# Side-chain replacements in a nanobody against a DUF718 domain protein

The binder, a nanobody, covers a surface of a DUF718 domain protein from leotiomyceta that is made up of a strand near the N terminus, short helical stretches and several loops. Nonpolar side chains lie there alongside arginines and acidic residues.

Target sequence: MSDELPRRFAQTIKLKPEHVAEYKQVHARVWPEVLAQNEQCNIRDYSIFYDDQSHYLFASFKYVGTDFASDMKRMAENPRVREWWKMTDAFQESLVPGAVSSESVEPSWWKPIEEVFYQP

Starting binder sequence: QVQLQESGGGLVQPGGSLRLSCAASGFTISNKVMGWFRQAPGKEREFVAASRSSTGRTNYADSVKGRFTISTDNAKNTVYLQMNSLNSGDTAVYYCAAALYWSGGHLSAREVFYWGQGTQVTVSS

Predicted starting complex, target first:
């Protein structure tokens, strides 16, 4: 009925092992324009986790907006975000058949994954 | 181009049944969360049912549990809503929906990526 709680999303992708150090380095100082766009598109609590045995990245975030599709479209139209993705896509290997880049909505570059448990 | 096209709506008497279909084109439903929402005049669009097409896992609004069944046919790229024991409170435009992420529990309109055009269901004697 009341749906005031943030929506929670998770996604996964493979990180190319030869790029692990560089991936961590660029994420230690994410471009301000990218951070601002995430906030403006109602993304909160954005975390990326790396497992060095599987080489998978796992991301989670909360969505506090009212129209996720519209917010994601707005993000993808930002030239600085697209420039950031061009760099980070090169470090990654998509798990989604047919995916070519973060700029494509379908198929998605990161694989959406299911939440199986949540305790507030 | 992405399209969701609903069909199967119509006029039905209380206690009757209808089966709605939603054919998807421009994407494959097999790795999506597919759902149905409805909107009565003057009311907000409300969640009815959702299914993860790959597993068949489902969720329903409390008001329709036991009466409605969502299902998918991945080979036909189509999602269905079987509606039984209809009553006047079920009168609404029914919308097919697709989402990329499963955020748990009920599907929220906020996370829907693709919407259908809607099909009218009217329950009256």
């Amino acid at each position: 009925m009341s749906d005031e709680l943030p929506r929670r999303f998770a996604q996964t992708i493979k990180l190319k092992p030869e790029h692990v150090a560089e991936y961590k380095q660029v994420h230690a100082r994410v471009w301000p324009e990218v951070l601002a766009q995430n906030e403006q598109c109602n993304i909160r609590d954005y975390s990326i986790f790396y497992d060095d045995q599987s080489h998978y990245l796992f991301a989670s975030f909360k969505y506090v907006g009212t129209d996720f599709a519209s917010d994601m479209k707005r993000m993808a139209e930002n030239p600085r975000v697209r420039e950031w993705w061009k760099m980070t896509d090169a470090f990654q290997e998509s798990l989604v058949p047919g995916a070519v880049s973060s700029e494509s909505v379908e198929p998605s570059w990161w694989k959406p994954i299911e939440e199986v448990f949540y305790q507030p | 181009q992405v399209q969701l096209q609903e069909s199967g709506g119509g006029l039905v008497q209380p206690g009757g049944s209808l089966r709605l279909s939603c054919a998807a084109s421009g994407f494959t439903i097999s790795n999506k969360v597919m759902g149905w929402f409805r909107q009565a005049p003057g009311k907000e669009r409300e969640f009815v049912a959702a299914s993860r097409s790959s597993t068949g896992r489902t969720n329903y609004a409390d008001s329709v549990k036991g009466r409605f069944t969502i299902s998918t046919d991945n080979a036909k790229n189509t999602v269905y809503l079987q509606m039984n024991s209809l009553n006047s409170g079920d009168t609404a435009v029914y919308y097919c929906a697709a989402a990329l992420y499963w955020s748990g529990g009920h599907l929220s309109a906020r996370e829907v990526f693709y919407w259908g055009q809607g099909t009218q269901v009217t329950v009256s004697s």

Numbering is sequential along each chain and follows no antibody scheme. In the starting model, binder CDR3 covers target strand residues R7, R8 and F9, helical F68 and A69, and loop residue P112. CDR1 reaches target E106, and CDR2 reaches target E114.

All structures and changes in binding described here are computed predictions, with no measurement behind them. Each candidate is made from, and compared with, the best design so far, called the parent.

## 1. K32Y+R110G+E111D

With K32Y+R110G+E111D, predicted affinity decreases. In the parent, binder K32 and E111 form salt bridges with target E106 and R7, respectively, while binder R110 hydrogen-bonds to the target backbone at D3, L5 and G65. Tyrosine removes a charge, glycine removes the whole arginine side chain, and aspartate shortens the acid. The candidate cannot be placed reliably on the target, and any of these changes may contribute.

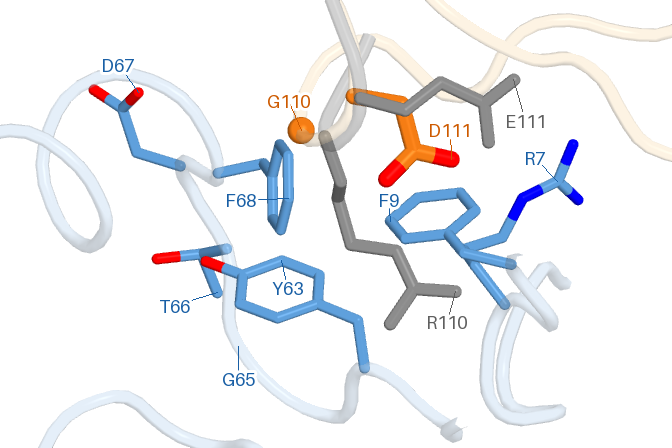
R110G and E111D are overlaid on the parent's pose near target R7, F9, G65 and F68, with old side chains gray, new ones orange and target residues blue. The close-ups each come from a single predicted structure, whose polar contacts are dashed; the description keeps to bonds found in a majority of the models.

## 2. H106D+R110G+E111D

The combination H106D+R110G+E111D is expected to hurt binding. Binder H106 in CDR3 originally makes a backbone hydrogen bond to target R7, which aspartate could in principle keep, but the new geometry is uncertain. The two replacements shared with candidate 1 suggest a common cause, perhaps loss of the arginine's reach to the target backbone, although neither is isolated here.

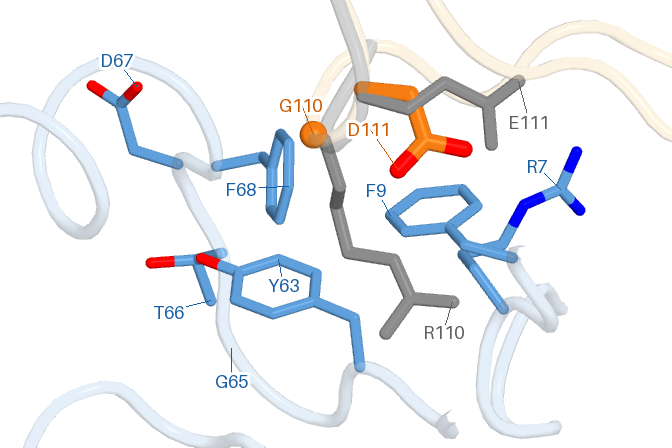
R110G and E111D are laid onto the parent's pose beside target R7, F9, T66 and F68.

## 3. S103I

The predicted effect of S103I is negative. This CDR3 serine hydrogen-bonds to target R7 and rests against R8 on the strand. Isoleucine has no hydroxyl and branches close to the backbone, so it plausibly suits this polar site less well. No dependable model of its contacts emerges.

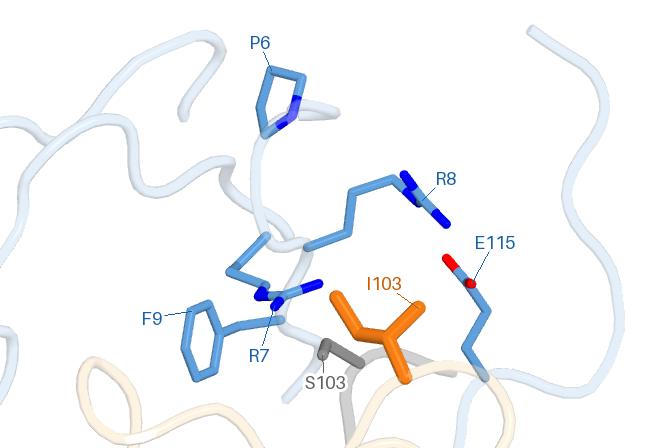
S103I is shown with target R7, R8, F9 and E115.

## 4. Y101F+R110T+Y114W

Predicted affinity decreases for Y101F+R110T+Y114W, all in CDR3. Binder Y101 lies against target F9, F68 and P112 and hydrogen-bonds to Q11, whereas binder Y114 only grazes target V105 and E106. Phenylalanine drops the hydroxyl, tryptophan adds bulk, and threonine is probably too short for the side-chain hydrogen bonds of binder R110. With the bound arrangement unresolved, these effects cannot be separated.

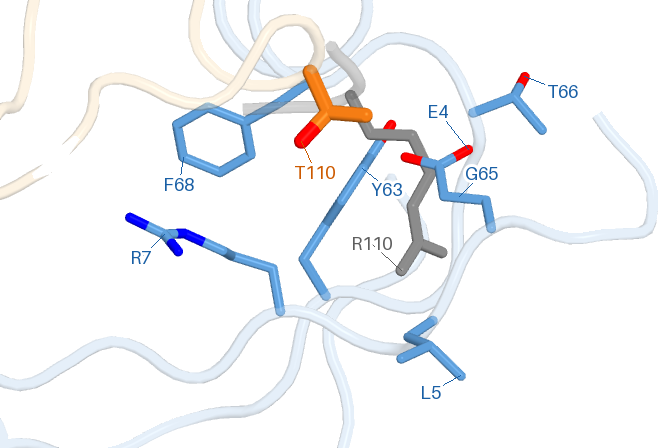
R110T is shown among target L5, R7, G65, T66 and F68.

## 5. Y101N+S108T

Together, Y101N+S108T are expected to hurt. Asparagine puts a small polar group where the parent's ring covers nonpolar target residues, and threonine adds a methyl group where binder S108 touches target R7. Lost nonpolar contact is a reasonable explanation, though the replacements come together and the modelled complex is unreliable.

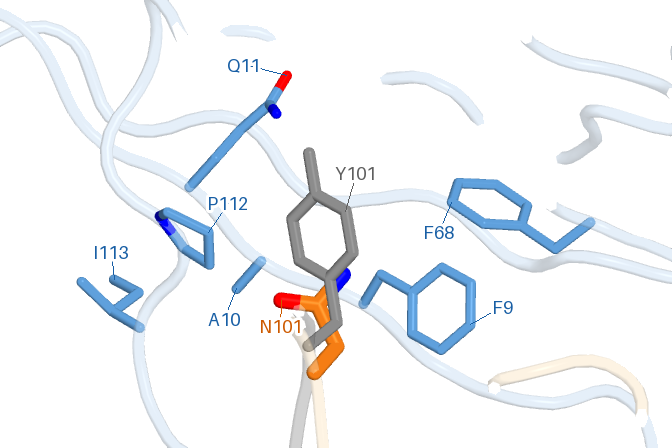
Y101N is superimposed on the parent's pose near target F9, Q11, F68 and P112.

## 6. S103Y+G104N+S108E

For S103Y+G104N+S108E, the predicted effect is negative. All three original CDR3 residues are small and lie by target R7, with the glycine only brushing it and E115. Glutamate might pair with that arginine, but no convincing placement supports this. Larger side chains may crowd the strand, or the loop may need glycine's flexibility.

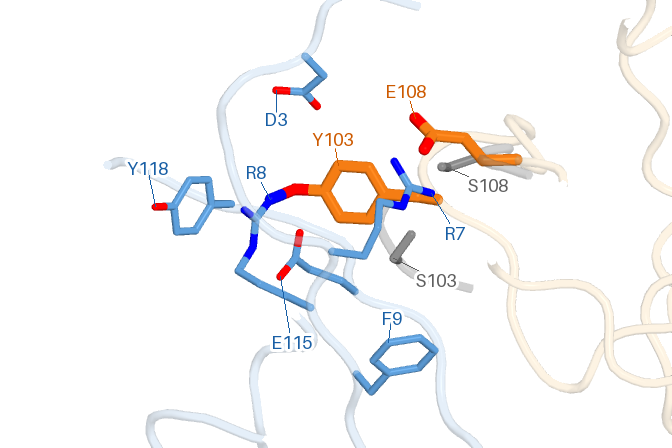
S103Y and S108E appear with target D3, R7, R8 and E115.

## 7. K32Y+W102F

K32Y+W102F decreases predicted affinity, so the starting design remains the parent. Binder W102 in CDR3 makes only glancing contact with target R8 and I113 to E115, while binder K32 in CDR1 pairs with target E106. Losing that charge pair is a plausible cost, as in candidate 1. The new contacts are uncertain, however, and the smaller ring may also matter.

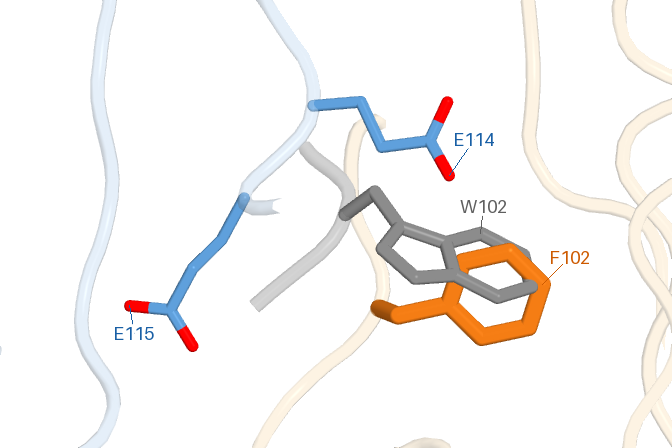
W102F is laid onto the parent's pose next to target E114 and E115.

## 8. F113M

With F113M, predicted affinity increases greatly, and the candidate becomes the parent. The CDR3 phenylalanine contacts target F68, A69, M72 and V105, of which methionine keeps only the helical F68 and A69. Elsewhere, binder L100 now meets target P112, and binder S103 gains backbone hydrogen bonds with target R7 and R8.

A flexible nonpolar side chain may let the rest of CDR3 settle more closely than a rigid ring allows. The benefit of a replacement can thus appear away from the replaced residue.

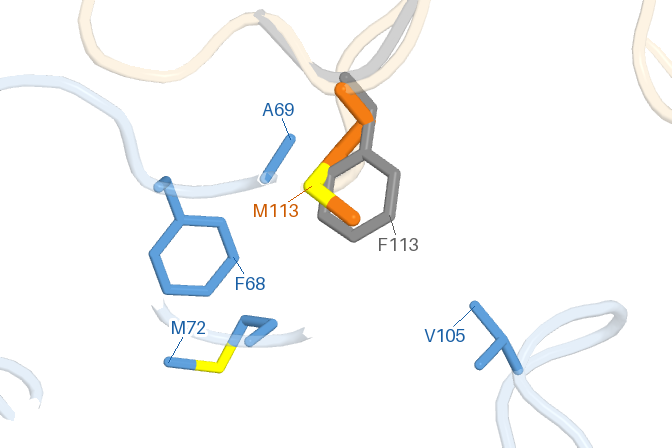
F113M is shown with target F68, A69, M72 and V105.

## 9. E111D+Y114T

E111D+Y114T is expected to help, and both replacements join M113 in the new parent. Binder D111 keeps the salt bridge to target R7 and the contact with F9, and now also packs against R7. Binder T114 gives up the tyrosine's hydrogen bond to target E106 and finds no lasting partner.

Around target R7, binder S103 trades a backbone hydrogen bond for packing, H106 loses its backbone bond, and S108 loses its contact. These mixed changes do not readily explain the gain.

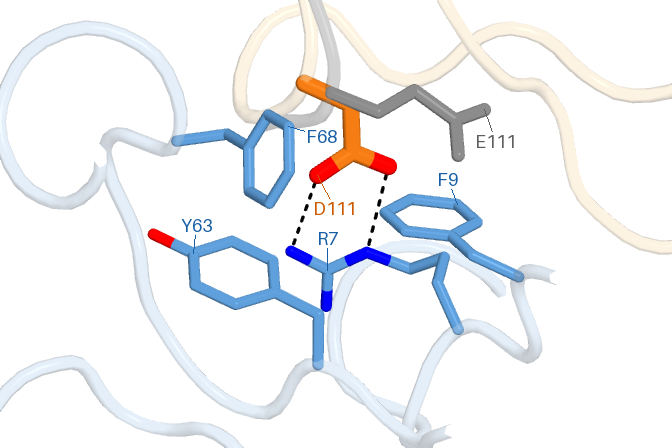
E111D is shown beside target R7, F9, Y63 and F68.

## 10. T114Y

The reversion T114Y has a strongly negative predicted effect. Binder T114 has no stable contact with the target, yet restoring tyrosine leaves the complex without a well-defined arrangement. Threonine is therefore favored in this parent, which carries D111. The contacts offer no reason, though the preference may reflect how the residue fits with the rest of CDR3.

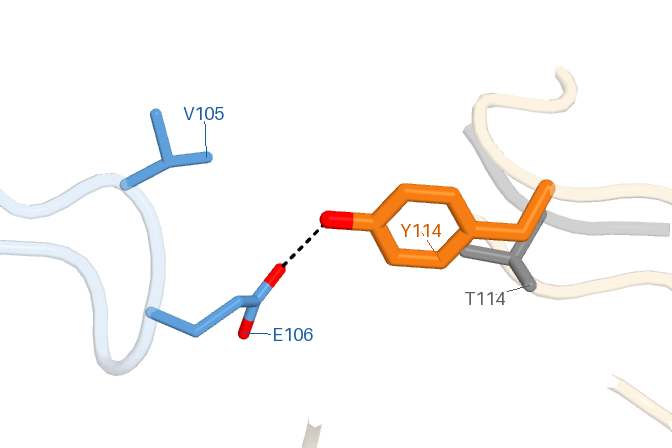
T114Y appears near target V105 and E106.

## 11. R52S

Predicted affinity decreases sharply with R52S. In the starting model, this CDR2 arginine lies against target E114 and forms a salt bridge with it. Serine has neither the reach nor the charge to do the same. The candidate's position on the target is unclear, but the result suggests that this parent relies on arginine near the acidic loop.

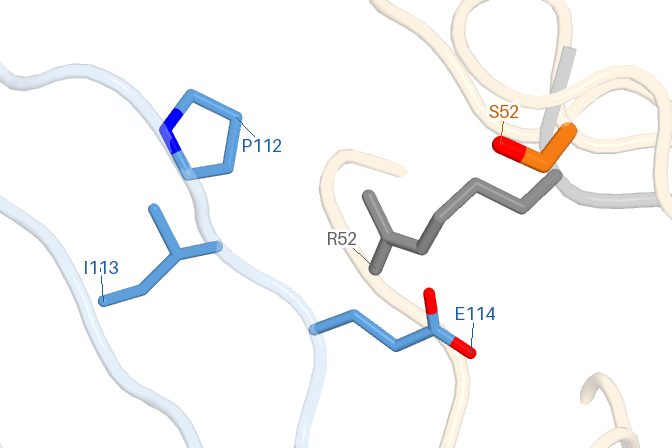
R52S is shown with target P112, I113 and E114.

## 12. H106Y

H106Y is expected to hurt considerably. In the current parent, binder H106 hydrogen-bonds to target D3 near the N terminus. Tyrosine is longer and holds its polar group farther out, so it may be unable to reproduce that bond. Its own contacts cannot be assigned with confidence.

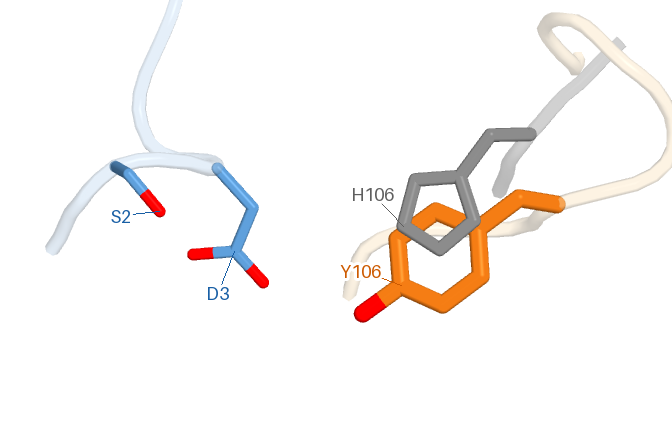
H106Y is shown next to target S2 and D3.

## 13. Y101E

The predicted effect of Y101E is strongly negative. The parent's tyrosine contacts target F9, F61, F68 and P112 and hydrogen-bonds to Q11. Glutamate instead lies against target I113 and E114, close to the negative charge of the latter. The loss probably reflects both an abandoned nonpolar patch and repulsion between the acids.

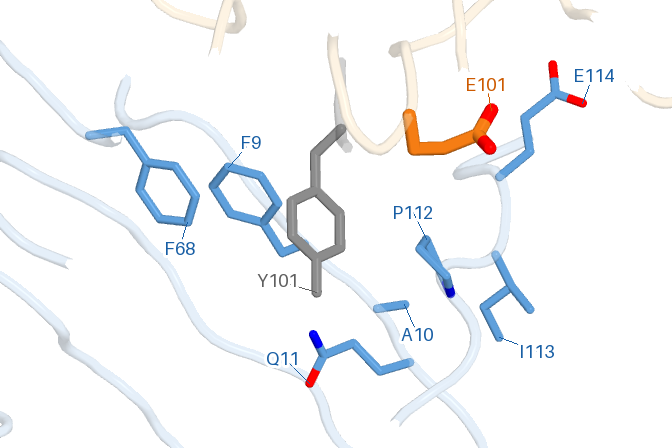
Y101E appears among target F9, Q11, F68, P112, I113 and E114.

## 14. Y101V

Y101V brings a large decrease in predicted affinity. Valine is nonpolar but short and branched, and it probably cannot span the surface that tyrosine covers from target F9 to P112. Although no trustworthy bound structure results, the outcome suggests that this position needs reach as well as nonpolar character.

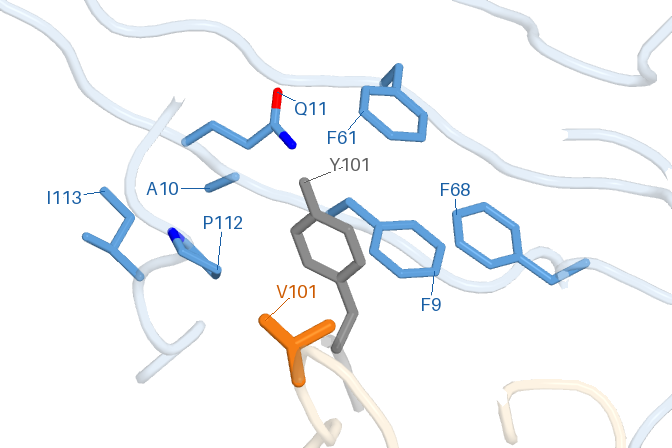
Y101V is shown with target F9, Q11, F61, F68 and P112.

## 15. F27K+R52L+Y101E

The set F27K+R52L+Y101E is expected to hurt substantially. Binder F27 in CDR1 rests on target E106, where lysine might form a charge pair, but the model is too uncertain to show one. Leucine removes the binder's positive charge at position 52, and Y101E is already unfavorable alone. Those changes could account for the result, leaving the effect of F27K unknown.

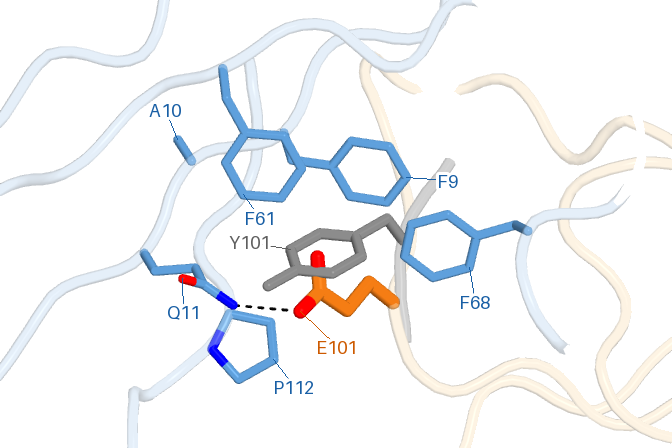
Y101E is shown near target F9, Q11, F61, F68 and P112.

## 16. S103D

With S103D, predicted affinity decreases markedly. Binder S103 touches target R7 and hydrogen-bonds to the backbone of R8. An acid might seem suited to these arginines, but target E115 is also nearby, and a carboxylate cannot donate a hydrogen bond. The new geometry is undetermined. Together with the isoleucine and tyrosine candidates, this points to a preference for a small, neutral side chain.

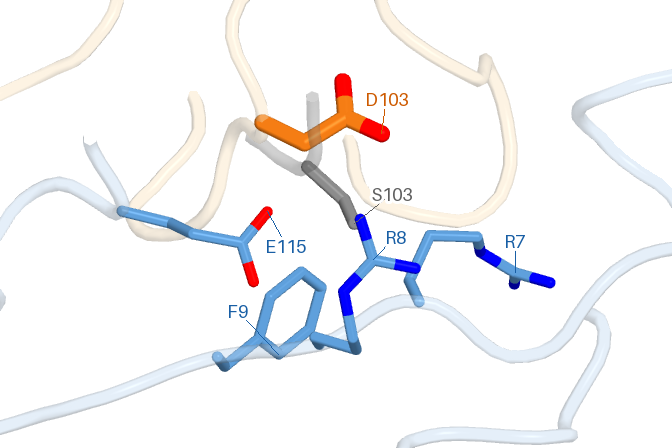
S103D is overlaid on the parent's pose with target R7, R8, F9 and E115.

## 17. Y101M+W102F+T114Y

Predicted affinity increases with Y101M+W102F+T114Y, and all three replacements are kept. The binder shifts on the target. Its M101 lies against target P112 and I113, giving up the tyrosine's aromatic neighbors and its bond to Q11. Binder F102 packs against target R7 and F9, whereas tryptophan only skimmed the surface, and binder Y114 touches and hydrogen-bonds to target E106.

Binder L100 moves from target P112 to F68, and binder S103 gains a backbone-to-backbone bond with target R8 and contact with E115. Target E114 loses its packing with binder R52 and its salt bridge with binder R57.

L100, M101 and F102 appear to share much of the surface that tyrosine covered. T114Y is unfavorable alone, and W102F belongs to an earlier unfavorable pair, so the gain probably depends on context and cannot be assigned to one replacement.

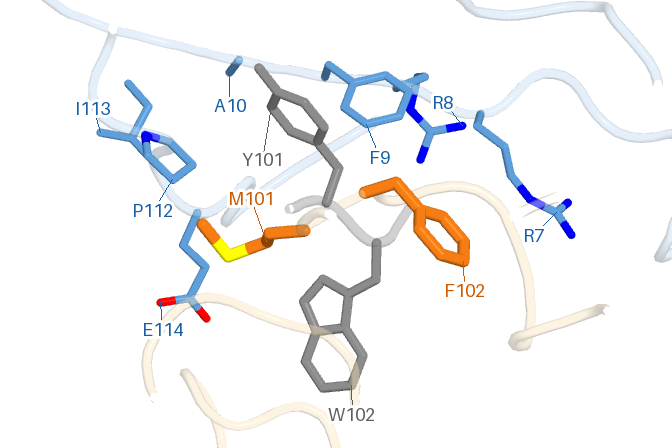
Y101M and W102F are shown with target R7, R8, F9, P112 and I113.

## The resulting design and what the target favors

Candidate 17 is the best design overall, with a confidently modelled interface and a large increase in predicted affinity over the start. Its net replacements are Y101M+W102F+E111D+F113M.

Final binder sequence: QVQLQESGGGLVQPGGSLRLSCAASGFTISNKVMGWFRQAPGKEREFVAASRSSTGRTNYADSVKGRFTISTDNAKNTVYLQMNSLNSGDTAVYYCAAALMFSGGHLSARDVMYWGQGTQVTVSS

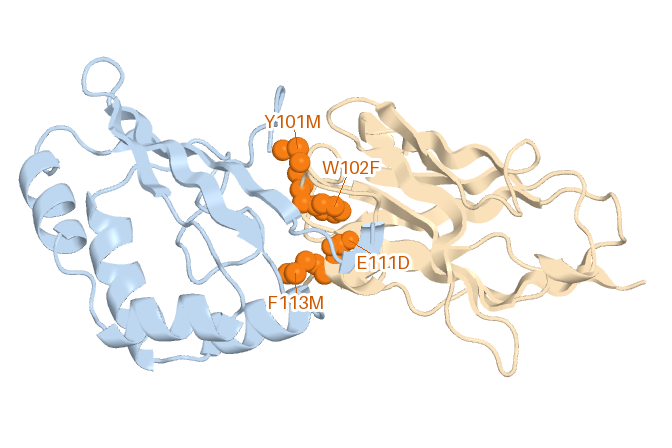
The whole final complex has the target in pale blue, the binder in pale orange and the side chains that differ from the start as orange spheres.

The predictions favor an interface carried mainly by CDR3, with nonpolar side chains at binder positions 100 to 102 covering target F9, F68, P112 and I113. The clearest single gain is flexible methionine at binder position 113, against target F68 and A69.

The favored polar contacts come from a small S103 and from H106 along the target strand, an acid at position 111 facing target R7, and a long R110 reaching the target backbone. Binder F27, K32 and Y114 gather around target E106, although the choice between tyrosine and threonine at 114 appears to depend on the rest of the loop.

The predictions argue against short or acidic residues at binder position 101, bulky or acidic ones at 103, and tyrosine at 106. Shortening R110 or removing the charge of K32 is disfavored in every combination tried, though neither is tested alone. Replacing binder R52 is costly before the pose shifts and is untested afterward, so any preference is best rechecked once the binder sits differently.